The target is the Activator of Hsp90 ATPase homologue 1/2-like C-terminal domain-containing protein from Micrococcaceae, possibly a single domain of it.

Target sequence: MDVIFSHAAPSEDDDRGGEGLPAHIHSVLVPVHADQAFEGFTDYLHLWWPLGVYSHFGSGSHISFSQGQMIEESEDGDQHLWGEIIDFEMSQRIVINFSLGMESAPSTRLEFTFAEAGTGTEVGLRHEGWARGSAGKAQYERYERWGEVIEYYARFMGAQL

The site centres on a largely hydrophobic, mostly helical patch formed by Val32, Gly40, Tyr44, Leu47, Phe156 and Met157. Gln36 and Gly158 border it, and Ser59, Gly60, His62 and Glu75 form a more polar flank.

Starting binder, a 63-residue minibinder: MTRAERLEILERLAEEAQEFYEALDDPPDSLDLRLDPNRGLLYIVTIRDGRFDVQPIDVDELR

Structure prediction before any mutation:
Amino acid sequence: MDVIFSHAAPSEDDDRGGEGLPAHIHSVLVPVHADQAFEGFTDYLHLWWPLGVYSHFGSGSHISFSQGQMIEESEDGDQHLWGEIIDFEMSQRIVINFSLGMESAPSTRLEFTFAEAGTGTEVGLRHEGWARGSAGKAQYERYERWGEVIEYYARFMGAQL
Amino acid sequence: MTRAERLEILERLAEEAQEFYEALDDPPDSLDLRLDPNRGLLYIVTIRDGRFDVQPIDVDELR
């Protein structure tokens, strides 16, 4: 005897899958002072960003900061917004409301820091703010490759890894 | 200029730049040459004594 009532369950977004997951945290040391580490990061993003790791258009596209936005532009001139800068401190910190252009996914908080460390700069990355439920778990897993990204930056800036 | 034509010129310029820096008595601590054939740019990236420098060369302006 048992009627299995379908329990029109709350949406899958009530699943706690992403809530409580830790930040992705990475850092590298680059052999330049913080103002130059910051310049290489912001002004030359298109030279060091590994398109094979994170991109919408893939090979041949151009990632840059433009007018407070992080934008990918295809060879054909199509644009894809990755995020918006929401806090900024020259040569010290950039905070981005970041989605990588996934319109169905909520934005997350991506922070880069630049701290003088002897004759070089410690460049830190903290990515957090995962959504509730399965969407947040998917975000956490999607962004597991930041270590690869920051290593490309470090090599561009002259670090020996 | 087509992308293929830009790439050919950029590769030649990059080879010349590499040879120039290899021949210096006092080369930079780091040399990195980046090509963007879609935009016709060669970037010469150097680090010397903790100073980061980028010099773009636009092949469309060399005509």

The binder covers the patch with strand residues, including Tyr43, Val45, Ile47, Phe52 and Val54, and reaches the flank with a loop carrying Asn38 and Arg39. All structures and outcomes here are computed predictions, plausible but unverified by measurement.

The first step makes the replacement R39Y. The complex with this variant is predicted to be far weaker than with the starting design, which remains the current lead. The binder's Arg39 rests against the target's His62, and with tyrosine there no reliable binding pose emerges. A rigid ring may be a poor substitute for the long, flexible, charged side chain.

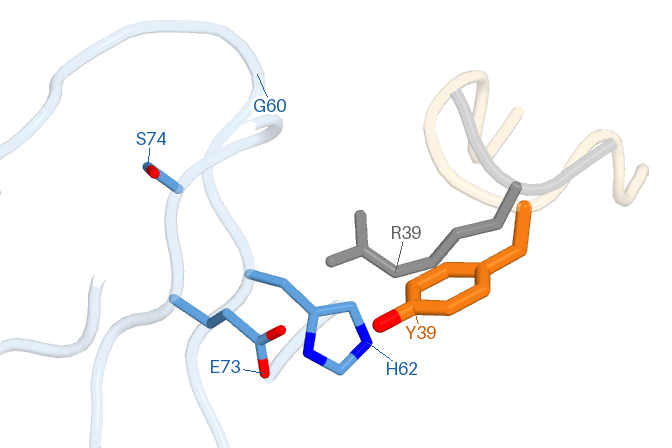
R39Y near target Gly60, His62, Glu73 and Ser74, with the old side chain gray, the new one orange and target residues blue. The close-ups each come from a single predicted structure, whose polar contacts are dashed; the text follows the consensus of the predictions, so the two can differ.

Following D36N, in the binder's first strand, predicted affinity falls far below that of the current lead. Asp36 only grazes the target's His62, yet the variant cannot be placed with confidence. So slight a contact does not explain the loss.

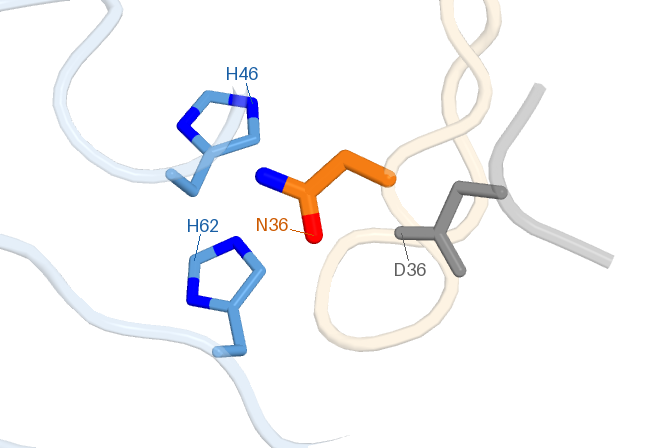
D36N laid onto the earlier pose, beside target His46 and His62.

With N38Y, the binder is expected to bind more tightly, and this variant becomes the current lead. In the binder's loop, Asn38 hydrogen bonds to the target's Glu75 and the backbone of Gly60. Tyrosine gives up those bonds and lies against both residues, suggesting that a broad ring serves this flank better than a small amide. Elsewhere, binder Gly50 gains a backbone hydrogen bond with target His33.

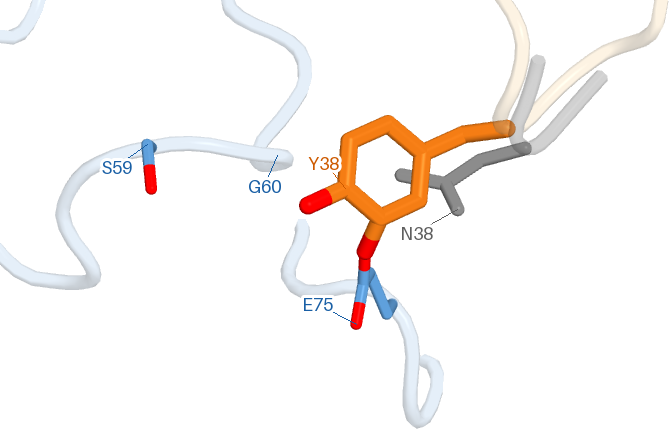
N38Y with target Ser59, Gly60 and Glu75.

The next step pairs F52G with V54I in the third strand. The modelled complex is far weaker than the current lead's, with no dependable pose. In the lead, Phe52 touches the target's Gln36, Glu39, Gly40, Tyr44 and Met157, while Val54 meets Tyr44. Glycine removes the ring and may loosen the strand, although this step cannot separate the two replacements.

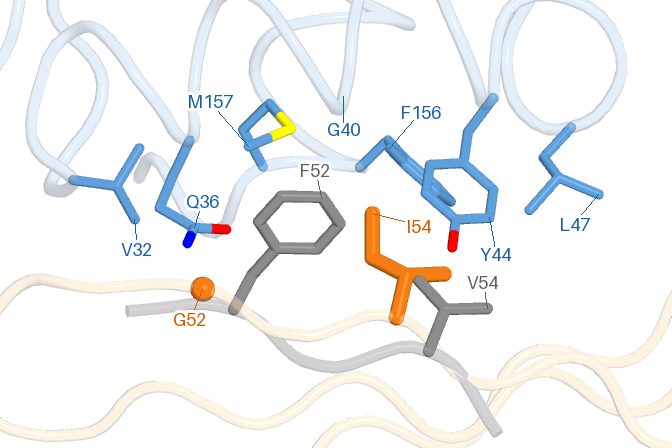
F52G and V54I among target residues including Gln36, Tyr44, Phe156 and Met157.

After Y43V and G50N together, computed affinity decreases relative to the current lead. The binder's Tyr43, in the second strand, hydrogen bonds to target His46 and leans on Leu47, while its loop residue Gly50 bonds to target His33. The variant sits differently, and neither new residue keeps a lasting contact. Either the shorter side chain or the loss of glycine's flexibility could be responsible.

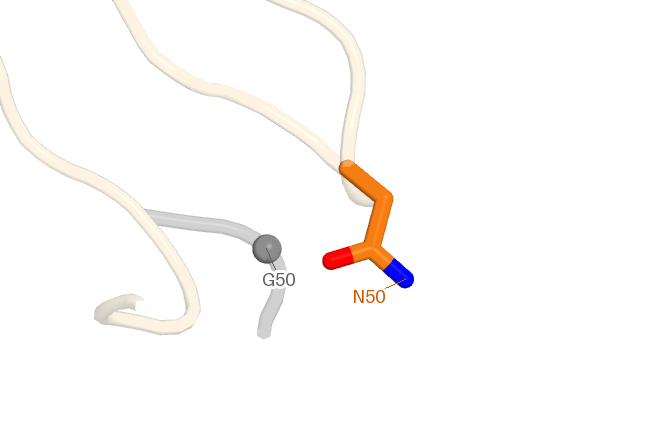
G50N, with the old binder laid onto the new pose.

With F52T alone, the binder is expected to bind far less tightly than the current lead. No convincing pose remains. Threonine is small and polar, and probably cannot cover the surface around target Tyr44 and Met157 as the ring does.

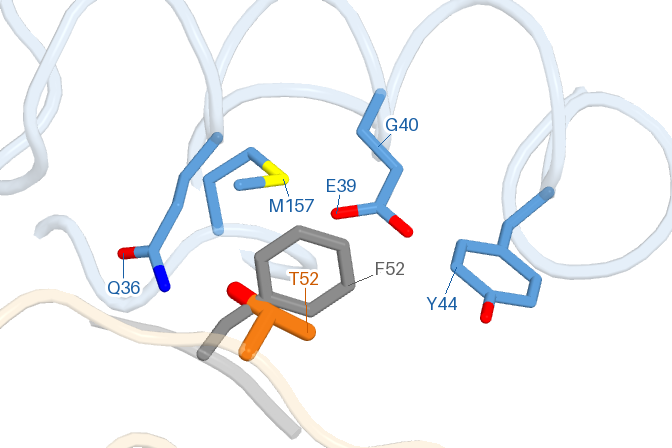
F52T with target Gln36, Glu39, Gly40, Tyr44 and Met157.

The variant carrying S30H and R51V is predicted to form a tighter complex, and it takes over as the current lead. In the first strand, Ser30 merely brushes target Gly158, whereas histidine lies against it and hydrogen bonds to the backbone of Phe156 and Gly158. In the third strand, Val51 gives up arginine's salt bridge to target Asp35 and most of its contact with Gln36, and binder Gly50 loses its bond to target His33. Histidine's longer reach is a plausible source of the gain, but the step does not isolate it.

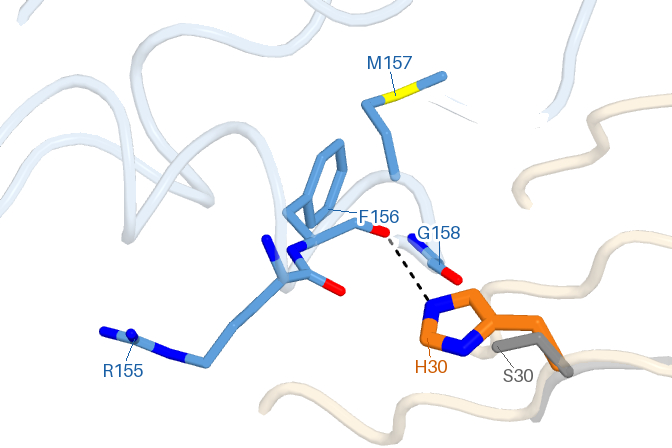
S30H beside target Arg155, Phe156, Met157 and Gly158.

Following I47V, predicted affinity is roughly maintained, and the current lead stays. The shorter second-strand residue keeps target Val32 but no longer reaches Met157. The binder's loop also loses contacts with target Ser59 and Gly60, while its Arg34 gains one with target Phe156, perhaps compensating.

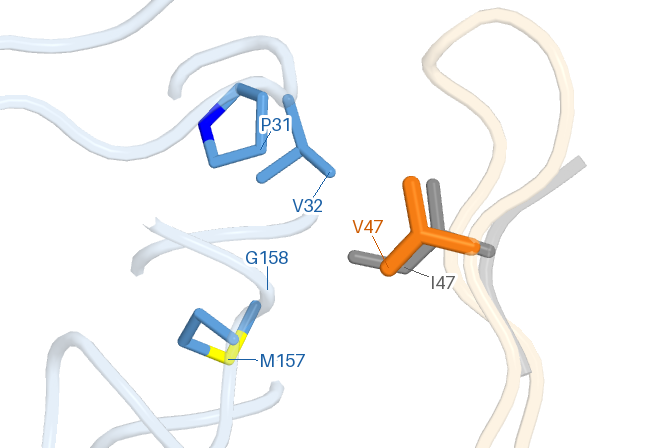
I47V with target Pro31, Val32, Met157 and Gly158.

With H30S and F52L, the binder is expected to bind far less tightly than the current lead. Its pose changes, and neither position holds on to the target. Both His30's bonds to the target backbone and Phe52's hydrophobic packing disappear, so the loss cannot be assigned to either replacement alone.

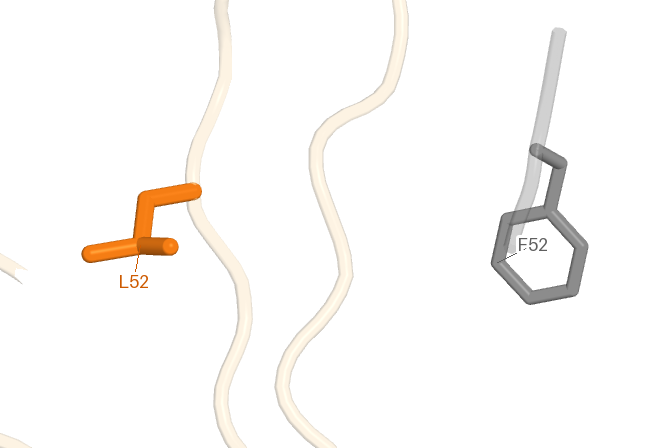
F52L, with the old binder superimposed on the new pose.

Combining R34K with F52M gives a modelled complex about as tight as the current lead's, and neither is kept. In the first strand, Lys34 trades arginine's hydrogen bond to the backbone of target Leu47 for packing against Leu47 and Phe156. The binder's Met52 retains the backbone bond to target Gln36 and still covers Gly40, Tyr44 and Met157.

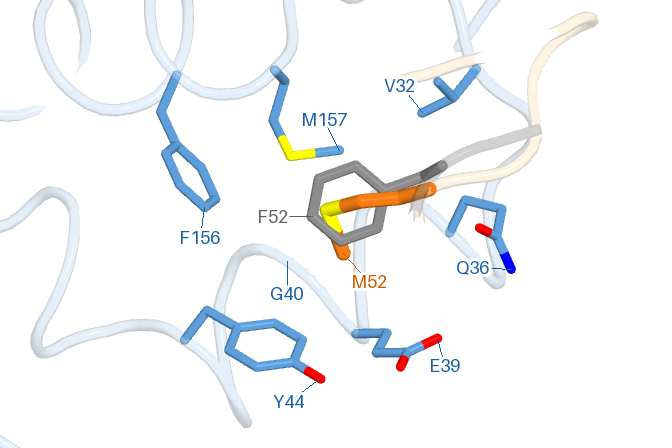
F52M with target residues including Gln36, Gly40, Tyr44 and Met157.

After F52M by itself, computed affinity again stays about level with the current lead, which is retained. Methionine keeps the backbone bond and touches target Gln36, Glu39 and Met157, while binder Arg34 settles against target Leu47 and Phe156. A flexible hydrophobic chain can apparently stand in for the aromatic ring.

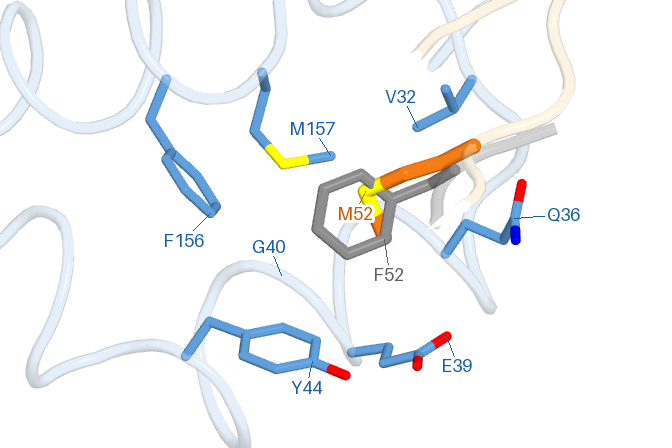
F52M with target residues including Gln36, Glu39, Phe156 and Met157.

With V54I, the binder is expected to bind less tightly than the current lead. Both side chains rest on target Tyr44, but the binder's Tyr38 loses target Ser59 and its Arg39 loses a hydrogen bond to target Gly60. The same losses accompany F52M without penalty, so the contacts leave the result unexplained, though the extra bulk may fit poorly.

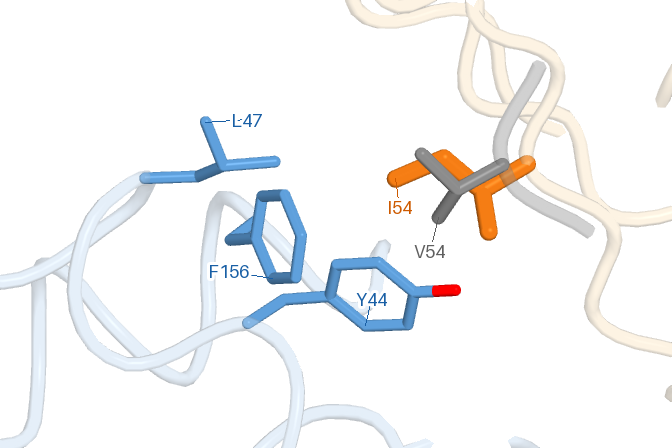
V54I beside target Tyr44, Leu47 and Phe156.

The complex with the F52R variant is predicted to be far weaker than the current lead's. It has no trustworthy pose. Arginine is long and flexible like methionine, so the likely problem is placing a charge against the hydrophobic patch.

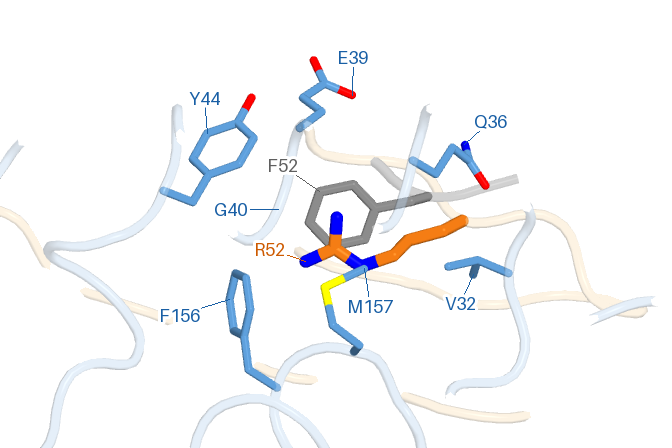
F52R among target residues including Val32, Tyr44, Phe156 and Met157.

Following V51L, predicted affinity decreases against the current lead. Valine and leucine alike only skim target Gln36. The binder's loop loses contacts with target Ser59 and Gly60, while its Arg3 and Arg34 gain others, and these scattered shifts offer no clear cause.

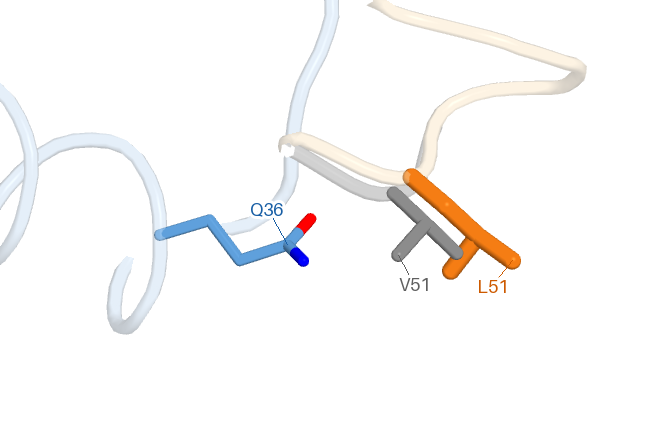
V51L next to target Gln36.

With F52L alone, the binder is expected to bind more tightly, making this the current lead. Leucine keeps the backbone bond to target Gln36 and confines its packing to Tyr44 and Met157. It touches less of the target than phenylalanine, so the gain may reflect a better fit. The earlier pairing with H30S differs from this design only at binder position 30, which shows how much the leucine variant depends on His30 in these predictions.

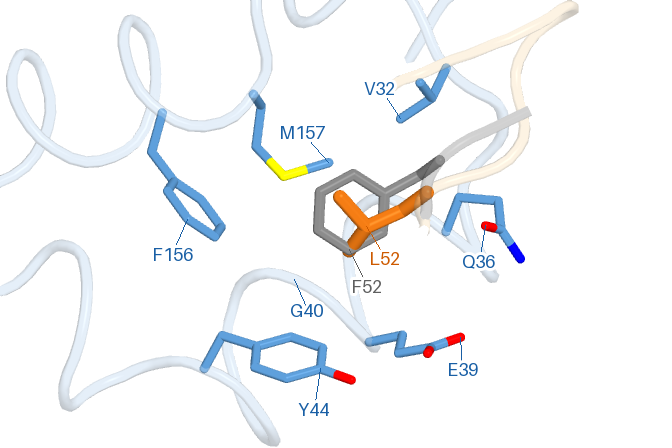
F52L with target residues including Gln36, Tyr44 and Met157.

The variant with D26E and H30S forms a weaker modelled complex than the current lead. Binder position 26, in a loop, has no persistent target contact with either side chain. His30 hydrogen bonds to the backbone of target Arg155, Phe156 and Gly158, whereas serine hardly reaches Gly158. Losing those bonds is the likelier cause, although D26E may contribute.

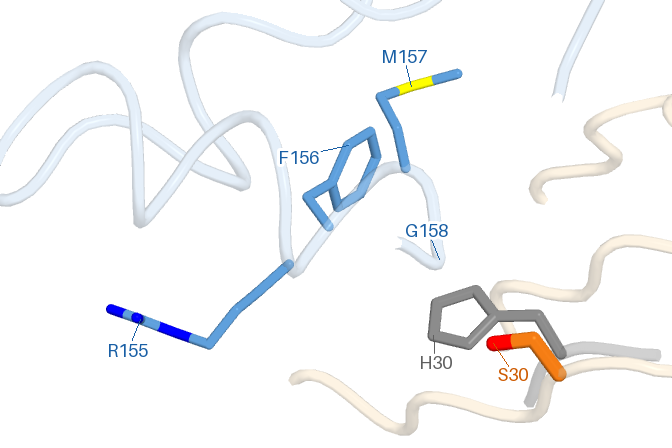
H30S beside target Arg155, Phe156, Met157 and Gly158.

After V45L and L52Y, computed affinity drops far below the current lead's. In the second strand, Leu45 meets target Phe156 as valine does. Tyr52 keeps its backbone bond but lies against target Gln36 and Glu39 instead of Tyr44 and Met157, and binder His30 loses its bond to target Gly158. Either enlarged side chain might crowd the interface.

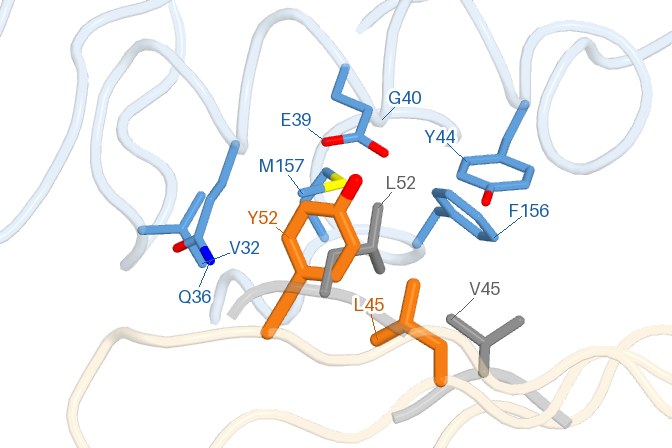
L52Y and V45L with target residues including Gln36, Glu39, Tyr44 and Phe156.

With R34E, the binder is expected to bind far less tightly than the current lead. Arg34 hydrogen bonds to the backbone of target Leu47, whereas glutamate finds no stable partner and the pose changes. Lysine is tolerated alongside F52M without that bond, so positive charge or a long aliphatic stem may matter more than the bond itself.

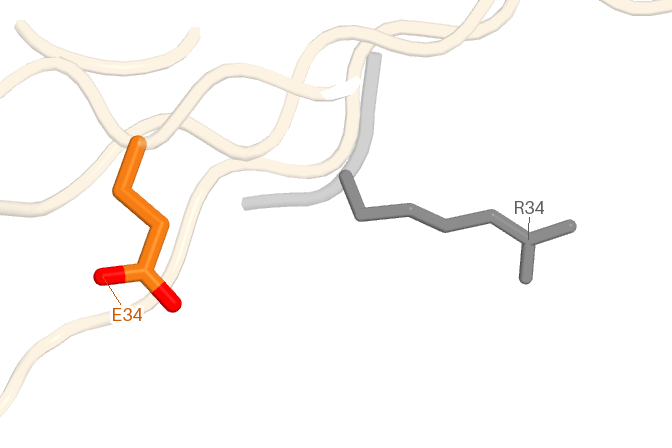
R34E, with the old binder laid onto the new pose.

The best design carries S30H, N38Y, R51V and F52L, and is predicted to bind far more tightly than the start, with a confidently modelled interface.

Final sequence: MTRAERLEILERLAEEAQEFYEALDDPPDHLDLRLDPYRGLLYIVTIRDGVLDVQPIDVDELR

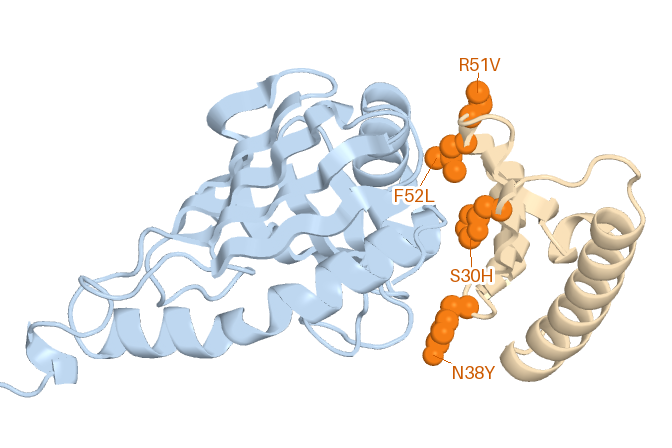
The final complex, with the target pale blue, the binder pale orange and side chains that differ from the start as orange spheres.

The predictions favor a hydrophobic strand face over the target's central patch, with binder Tyr43 on Leu47, Val45 on Phe156, Ile47 on Val32 and Met157, Leu52 on Tyr44 and Met157, and Val54 on Tyr44. Position 52, whose backbone also bonds to target Gln36, does best with leucine and accepts phenylalanine or methionine. Position 47 tolerates valine.

Around that face, they favor histidine at binder position 30 to reach the target backbone near Gly158, and a long, positive side chain at 34. On the polar flank they favor tyrosine at 38 and arginine at 39, with Asp36 retained nearby. The replacements to avoid are small polar or charged residues at 52, an acid at 34, and extra bulk at 51 or 54. Glycine or tyrosine at 52, valine at 43, leucine at 45 and asparagine at 50 also warrant caution, though each is disfavored only as part of a pair.